The starting design is a helical minibinder of 91 residues. It lays its first helix against the target, 2-amino-4-hydroxy-6-hydroxymethyldihydropteridine pyrophosphokinase from Bacteroidales.

Starting design: SPLGYARFLLREMGKDLRRFGGEDRAGSGKPQKRGAAMAVRAIIAVVKSPEDREKLEALLRELEKPDLSPEEVFEIMEKIYEAGEEALARE

Target: MAEVYVSLGTNLGDKDNNLRTAVRLMQERIGKVISLSSFYETVPWGFQSEHSFLNAAACIETRLSPEQLLLVTQQIERELGRTQKSSGNAYKDRLIDIDLLMYDNLQIHSDQLVLPHPLMTERRFVLEPLAEIAPETIHPVTGKTIRELLELL

Modelled complex:
């Protein structure tokens, strides 16, 4: 069994329901959800509240390999996004993002998958929820705890 | 592959663009700037067109200027995203 951390984000539709549905699907298809953070809301510059983001972090215990895990999370993203159509700006609207952050203490750099996630140390919307559920977990590249990484932002 | 990694980083930059410039303005834009620089360097490493490479290199120089405001970082990142998508579509 491996311990995996993921980041969840949504800015469209019923955001609370989107996150809860993604968590349910991950528990059904990936493994036992050990912990789930609170849902954190942020509002981008110049946007109305309907464009705010809701973000969370989760810890999942899984038997899937990192590559299998990536495929399943991408399938979930596609399933949840099937009902969404963007405004025509490809980078601005997605129903759900599921990002793999860490898989135990492995360091992976392949064509499709980089773990730990190369940008997680720069993202408050990742580190804040993650620090709620895993403040003492060691980031294997920096050697710092998640709490320390958040404090450095 | 280098091409797959470049595409991955461009996609990640798009996620930052969706969130950048919100009420989280207390940030200096430095984390987003570092992520964008990583993405554009990865793209430059794989593009074959001299025109695409020159355009992306110019944008990287703009991004790495000192004392950019968060708004300026955002604007440069949008240009990088657009140029990167066009360049990688040719690969």
């Amino acid at each position: 069994m491996a311990e995996v951390y993921v980041s969840l984000g949504t800015n469209l539709g019923d955001k609370d329901n989107n996150l809860r549905t993604a968590v349910r699907l991950m528990q059904e298809r990936i493994g036992k959800v050990i912990s789930l953070s609170s849902f954190y809301e942020t509002v981008p510059w110049g946007f109305q509240s309907e464009h705010s983001f809701l973000n969370a972090a989760a810890c999942i215990e899984t038997r899937l390999s990192p590559e299998q895990l990536l495929l399943v999370t991408q399938q979930i993203e596609r399933e949840l996004g099937r009902t969404q159509k963007s405004s025509g700006n490809a980078y601005k609207d997605r129903l759900i993002d599921i990002d793999l952050l860490m898989y135990d203490n492995l360091q992976i750099h392949s064509d499709q998958l980089v773990l730990p996630h190369p940008l997680m140390t720069e993202r408050r919307f990742v580190l804040e929820p993650l620090a709620e559920i895993a403040p003492e977990t060691i980031h294997p590249v920096t050697g710092k705890t998640i709490r320390e990484l958040l404090e450095l932002l | 592959s280098p091409l797959g990694y470049a595409r991955f980083l461009l996609r990640e930059m798009g996620k930052d663009l969706r969130r950048f410039g919100g009420e989280d303005r207390a940030g200096s834009g430095k984390p987003q700037k570092r992520g964008a620089a990583m993405a554009v360097r990865a793209i430059i490493a794989v593009v074959k067109s001299p025109e695409d490479r020159e355009k992306l290199e110019a944008l990287l120089r703009e991004l790495e200027k000192p004392d950019l405001s968060p708004e300026e970082v955002f604007e440069i990142m949008e240009k990088i995203y657009e140029a990167g998508e066009e360049a990688l579509a040719r690969e």

Along helix 1, binder Y5 and F8 rest on target H109, V114, H117 and P118. Binder E12 and D16 form salt bridges with target R123, and binder K15 with target D99. Helix 2 reaches target W45, while helix 3 meets target L119 and E122.

All structures and binding changes here are computed, not measured. Each trial mutates the template, the best design so far.

## Trial 1

Q: What happens with Y to Q at position 5, G to V at 22 and R to I at 25?

A: The variant ranks worse and has no reliable pose. In the template, Y5 lies against target H109 and V114, while G22 and R25 sit by target W45. Losing the aromatic ring may matter, but the mutations cannot be separated.

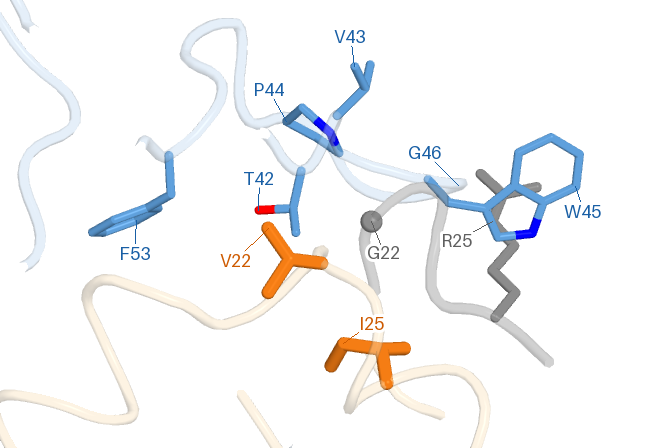
G to V at 22 and R to I at 25 near target V43 and W45, with old side chains gray, new ones orange and target residues blue. Dashes in these pictures mark polar contacts in a single prediction; a bond that most other predictions lack is treated as absent in the text.

## Trial 2

Q: How about E to Q at position 12, L to Y at 17 and D to Y at 24?

A: These are computed to be unfavorable, and the binder's placement is uncertain. Binder L17 and D24 have little contact to lose, but glutamine cannot reproduce E12's salt bridge to target R123, a plausible cost.

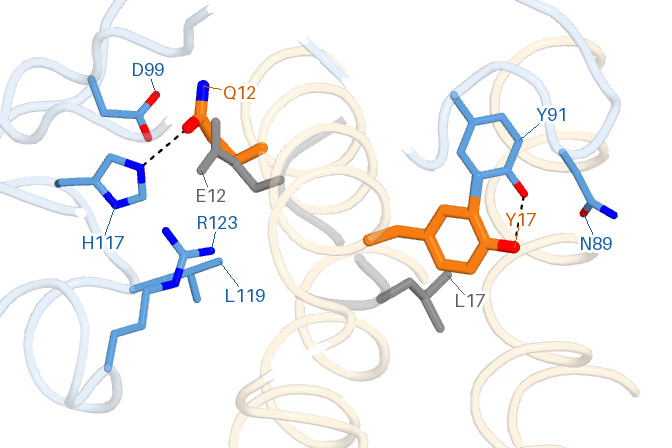
E to Q at 12 and L to Y at 17, with target Y91, H117 and R123.

## Trial 3

Q: What follows from M to L at position 13 and G to L at 22?

A: The pair comes out ahead in the prediction and enters the template. Position 13 has no lasting target contact either way. In helix 2, where glycine only grazes the target, L22 makes a backbone hydrogen bond with target V43. Binder F20 bonds likewise with target W45, and binder F20 and E71 settle against that tryptophan. A closer hold on this loop probably explains the gain.

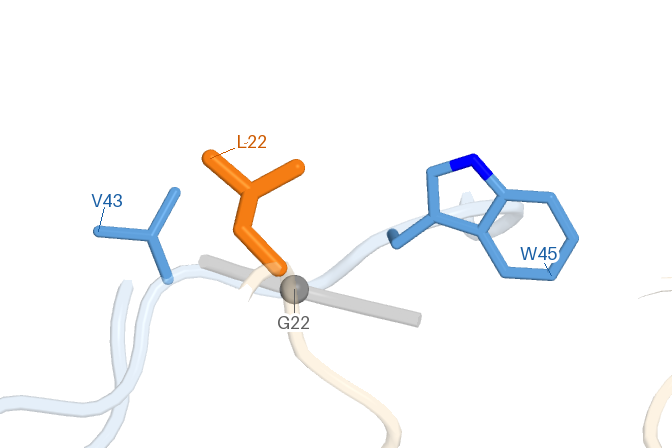
G to L at 22 beside target V43 and W45, with the old binder overlaid on the new pose.

## Trial 4

Q: In helix 1, what do K to N at position 15 and R to I at 18 do?

A: They are predicted to be very harmful, leaving no trustworthy pose. The template's K15 pairs with target D99, and its R18 with target D93 and D97. Both replacements are shorter and neutral, so this acidic patch likely loses its partners.

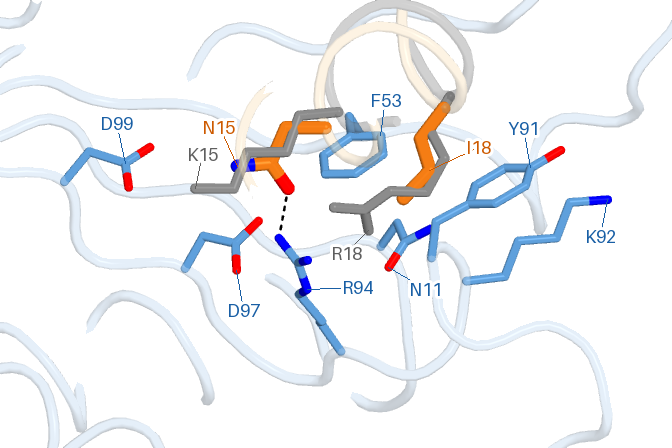
K to N at 15 and R to I at 18, with target F53, D97 and D99.

## Trial 5

Q: What about E to L at position 23, R to I at 25 and P to Q at 31?

A: The design ranks about level, so the template stays. Position 23 trades a salt bridge with target R124 for nonpolar contact with target F125. Binder I25 only brushes target W45, and Q31 keeps target E122 but loses L153. The pose moves, and binder E12 gives up packing with target L119 and R123 and its backbone hydrogen bond to R123. New packing by binder F8 may compensate.

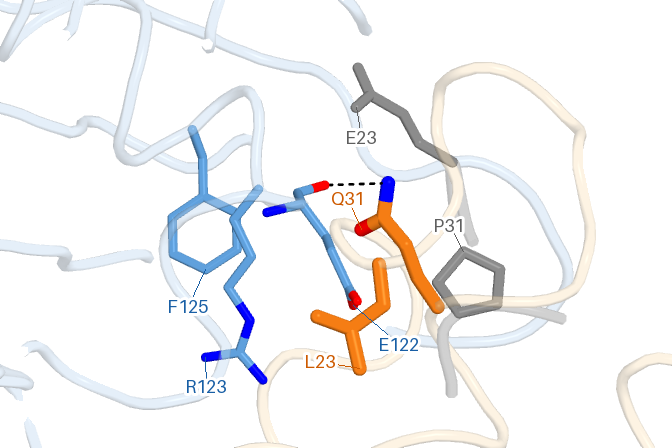
E to L at 23 and P to Q at 31, with target E122, R123 and F125.

## Trial 6

Q: How do P to S at position 31 and F to L at 74 fare?

A: They come out behind in the prediction. Binder S31 loses target L153, and in helix 5, L74 lacks phenylalanine's contact with target W45. The binder shifts, loosening its E12 contacts. Trial 5 tolerates similar losses at 12 and 31, which casts suspicion on the missing ring at 74.

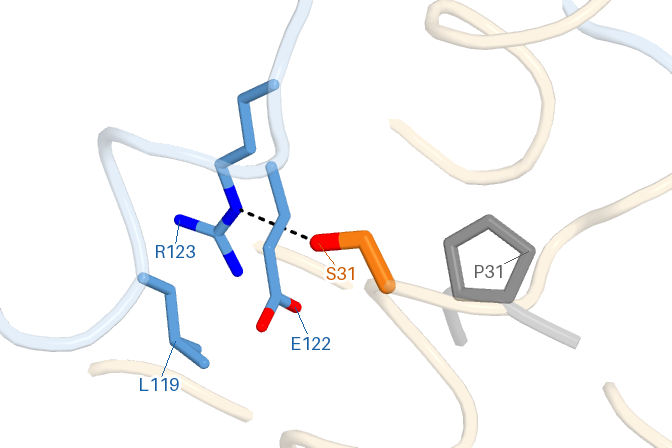
P to S at 31, with target L119, E122 and R123.

## Trial 7

Q: What comes of K to R at position 15 and G to P at 21?

A: This variant ranks far worse. Binder R15 keeps the bridge to target D99 and adds one to E77, but approaches the positive target R94. Binder P21 gains contact with target P44 and W45, while the pose moves and binder E12 loses contacts. Charge repulsion or a stiffened loop may outweigh the gains.

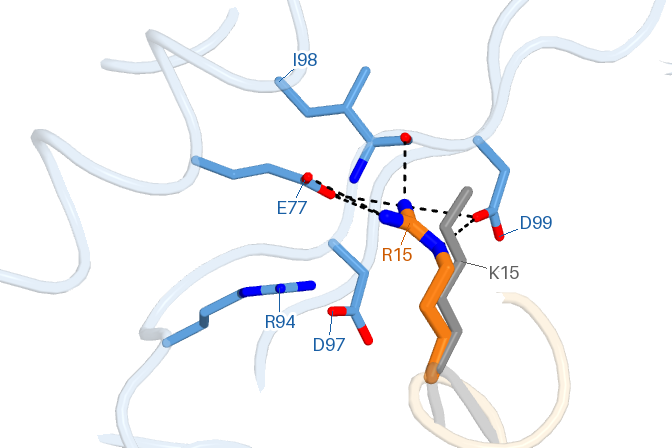
K to R at 15, with target E77, R94 and D99.

## Trial 8

Q: And R to H at position 19 with G to S at 21?

A: The pair is computed to be strongly favorable and joins the template. Like arginine, H19 lies against target F53 and F125 and hydrogen bonds to target N55, though it lacks the bridge to D97. Binder S21, like glycine, only skims the target's W45 loop. Binder E23 is no longer near the like-charged target E128. A compact ring may suit the aromatic site, and serine may steady the binder's loop, but the contacts hardly explain so large a gain.

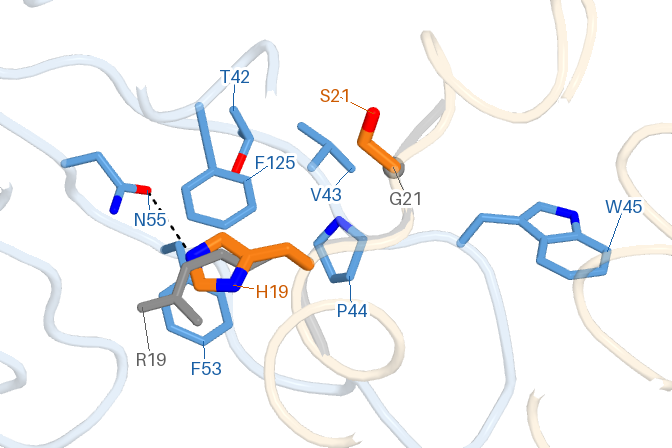
R to H at 19 and G to S at 21, with target W45, F53, N55 and F125.

## Trial 9

Q: What is the effect of P to E at position 2, R to K at 25 and G to A at 35?

A: Together they are predicted to be helpful, and all are carried forward. Position 2 stays off the interface, 25 still leans on target W45, and 35 still grazes target L119. Elsewhere, binder L9 gains target L119 and binder R18 loses its bridge to target D93. Replacing proline and glycine may stabilize helices 1 and 3.

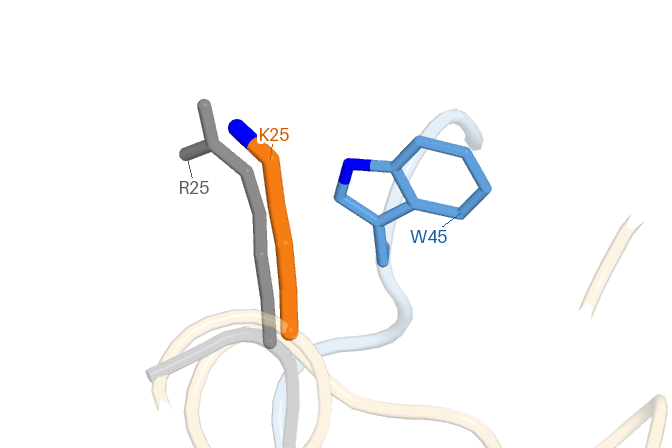
R to K at 25 beside target W45.

## Trial 10

Q: Where do S to D at position 1 and P to K at 31 leave the design?

A: It comes out far behind in the prediction. Binder D1 retains the backbone hydrogen bond to target D111, and K31 still meets target E122 and L153. Packing is lost between binder L9 and target L119, and between binder R34 and target E122, but these modest changes leave the size of the drop unexplained.

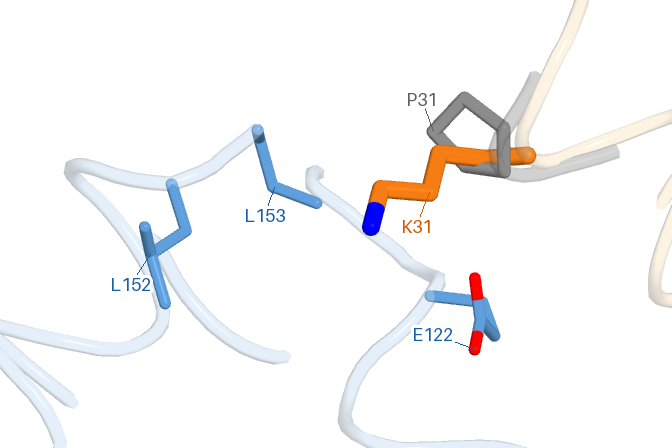
P to K at 31, with target E122 and L153.

## Trial 11

Q: What do S to Y at position 21 and K to G at 25 bring?

A: They are computed to be strongly unfavorable. Binder Y21 scarcely reaches target W45, and G25 loses it. Binder L22's backbone bond to target V43 disappears, along with some packing by binder Y5 and L9. Bulk in the loop or a flexible glycine in helix 2 may distort this segment.

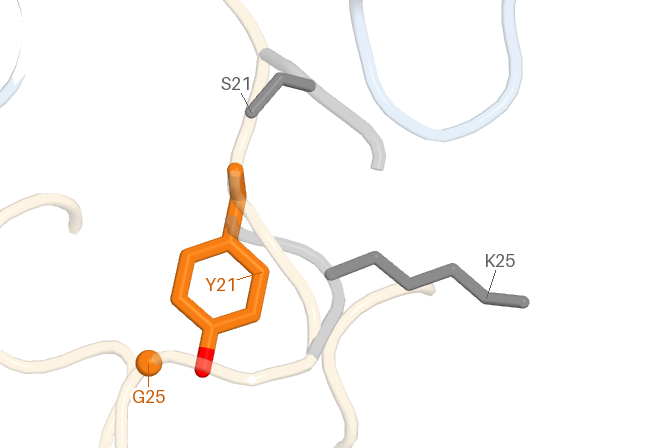
S to Y at 21 and K to G at 25, with the old binder overlaid on the new pose.

## Trial 12

Q: How does K to R at position 25 do alongside P to A at 31?

A: The combination ranks worse. Binder R25 keeps target W45, while A31 keeps target E122 but loses L153. Since trial 5 absorbs that loss, the contacts offer no clear cause.

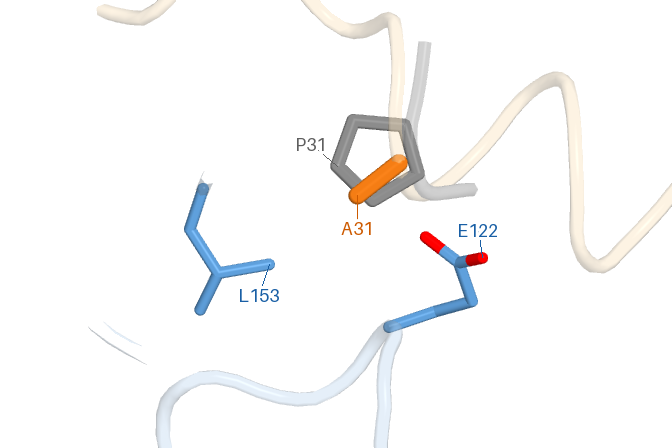
P to A at 31, with target E122 and L153.

## Trial 13

Q: What results from H to P at position 19, E to Y at 23 and A to G at 35?

A: The set is predicted to be very harmful. Position 19 loses target F53, N55 and F125, position 23 loses its bridge to target R124, and 35 still grazes target L119. The binder moves, breaking its backbone bonds to target V43 and W45. Proline, which lacks an amide hydrogen, may disrupt the end of helix 1.

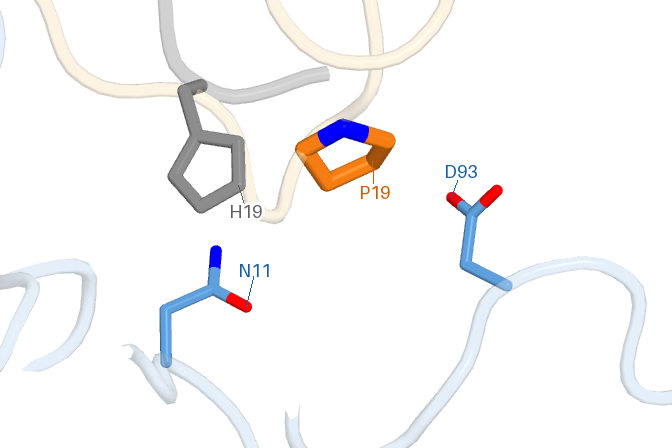
H to P at 19, with target N11 and D93.

## Trial 14

Q: What about Y to T at position 5, H to M at 19 and A to Y at 35?

A: The design ranks far worse, with no dependable pose. Threonine removes the ring facing target H109 and V114, methionine is a poor hydrogen-bond partner for target N55, and tyrosine adds bulk near target L119. Any of these could contribute.

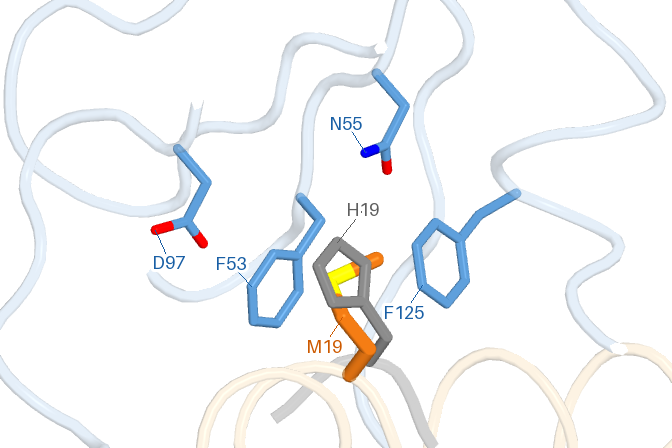
H to M at 19, with target F53, N55 and F125.

## Trial 15

Q: How do G to S at position 4, Y to F at 5 and K to Q at 25 compare with the template?

A: They are predicted to be harmless but no better, and the template stands. Binder S4 now brushes target D111, F5 keeps target V114 while losing H109, and Q25 keeps target W45. Neither the hydroxyl at 5 nor the charge at 25 appears essential.

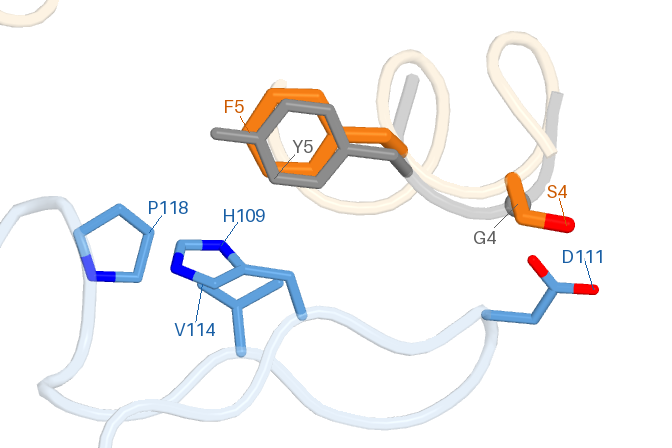
G to S at 4 and Y to F at 5, with target H109, D111 and V114.

## What the target wants

The best design comes from trial 9 and ranks far better than the start. Its mutations give it E2, L13, H19, S21, L22, K25 and A35.

Final design: SELGYARFLLRELGKDLRHFSLEDKAGSGKPQKRAAAMAVRAIIAVVKSPEDREKLEALLRELEKPDLSPEEVFEIMEKIYEAGEEALARE

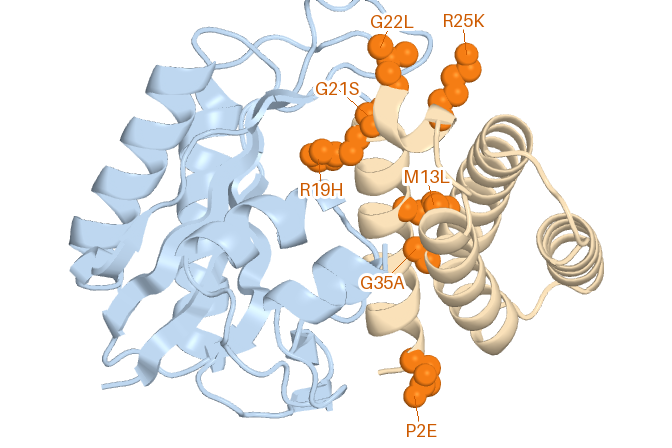
The final complex, with the target pale blue, the binder pale orange and side chains that differ from the start as orange spheres.

The predictions favor a first helix that matches the target's charges: acidic residues at 12 and 16 for target R123, and lysine at 15 and arginine at 18 for target D99 and D97. They also favor aromatic rings at 5 and 8, and histidine at 19 against target F53, N55 and F125.

In the best model, binder F20 and L22 hold the target's W45 loop through backbone hydrogen bonds, supported by binder K25, E71 and F74. Binder E23 and R34 pair with target R124 and E122. A small residue at 21, proline at 31 and alanine at 35 accompany the best ranking.

The predictions disfavor neutralizing the charges of helix 1, removing the rings at 5 or 74, and placing arginine at 15, proline at 19 or 21, tyrosine at 21, glycine at 25 or lysine at 31. Because every trial combines mutations, each single-position preference remains an inference.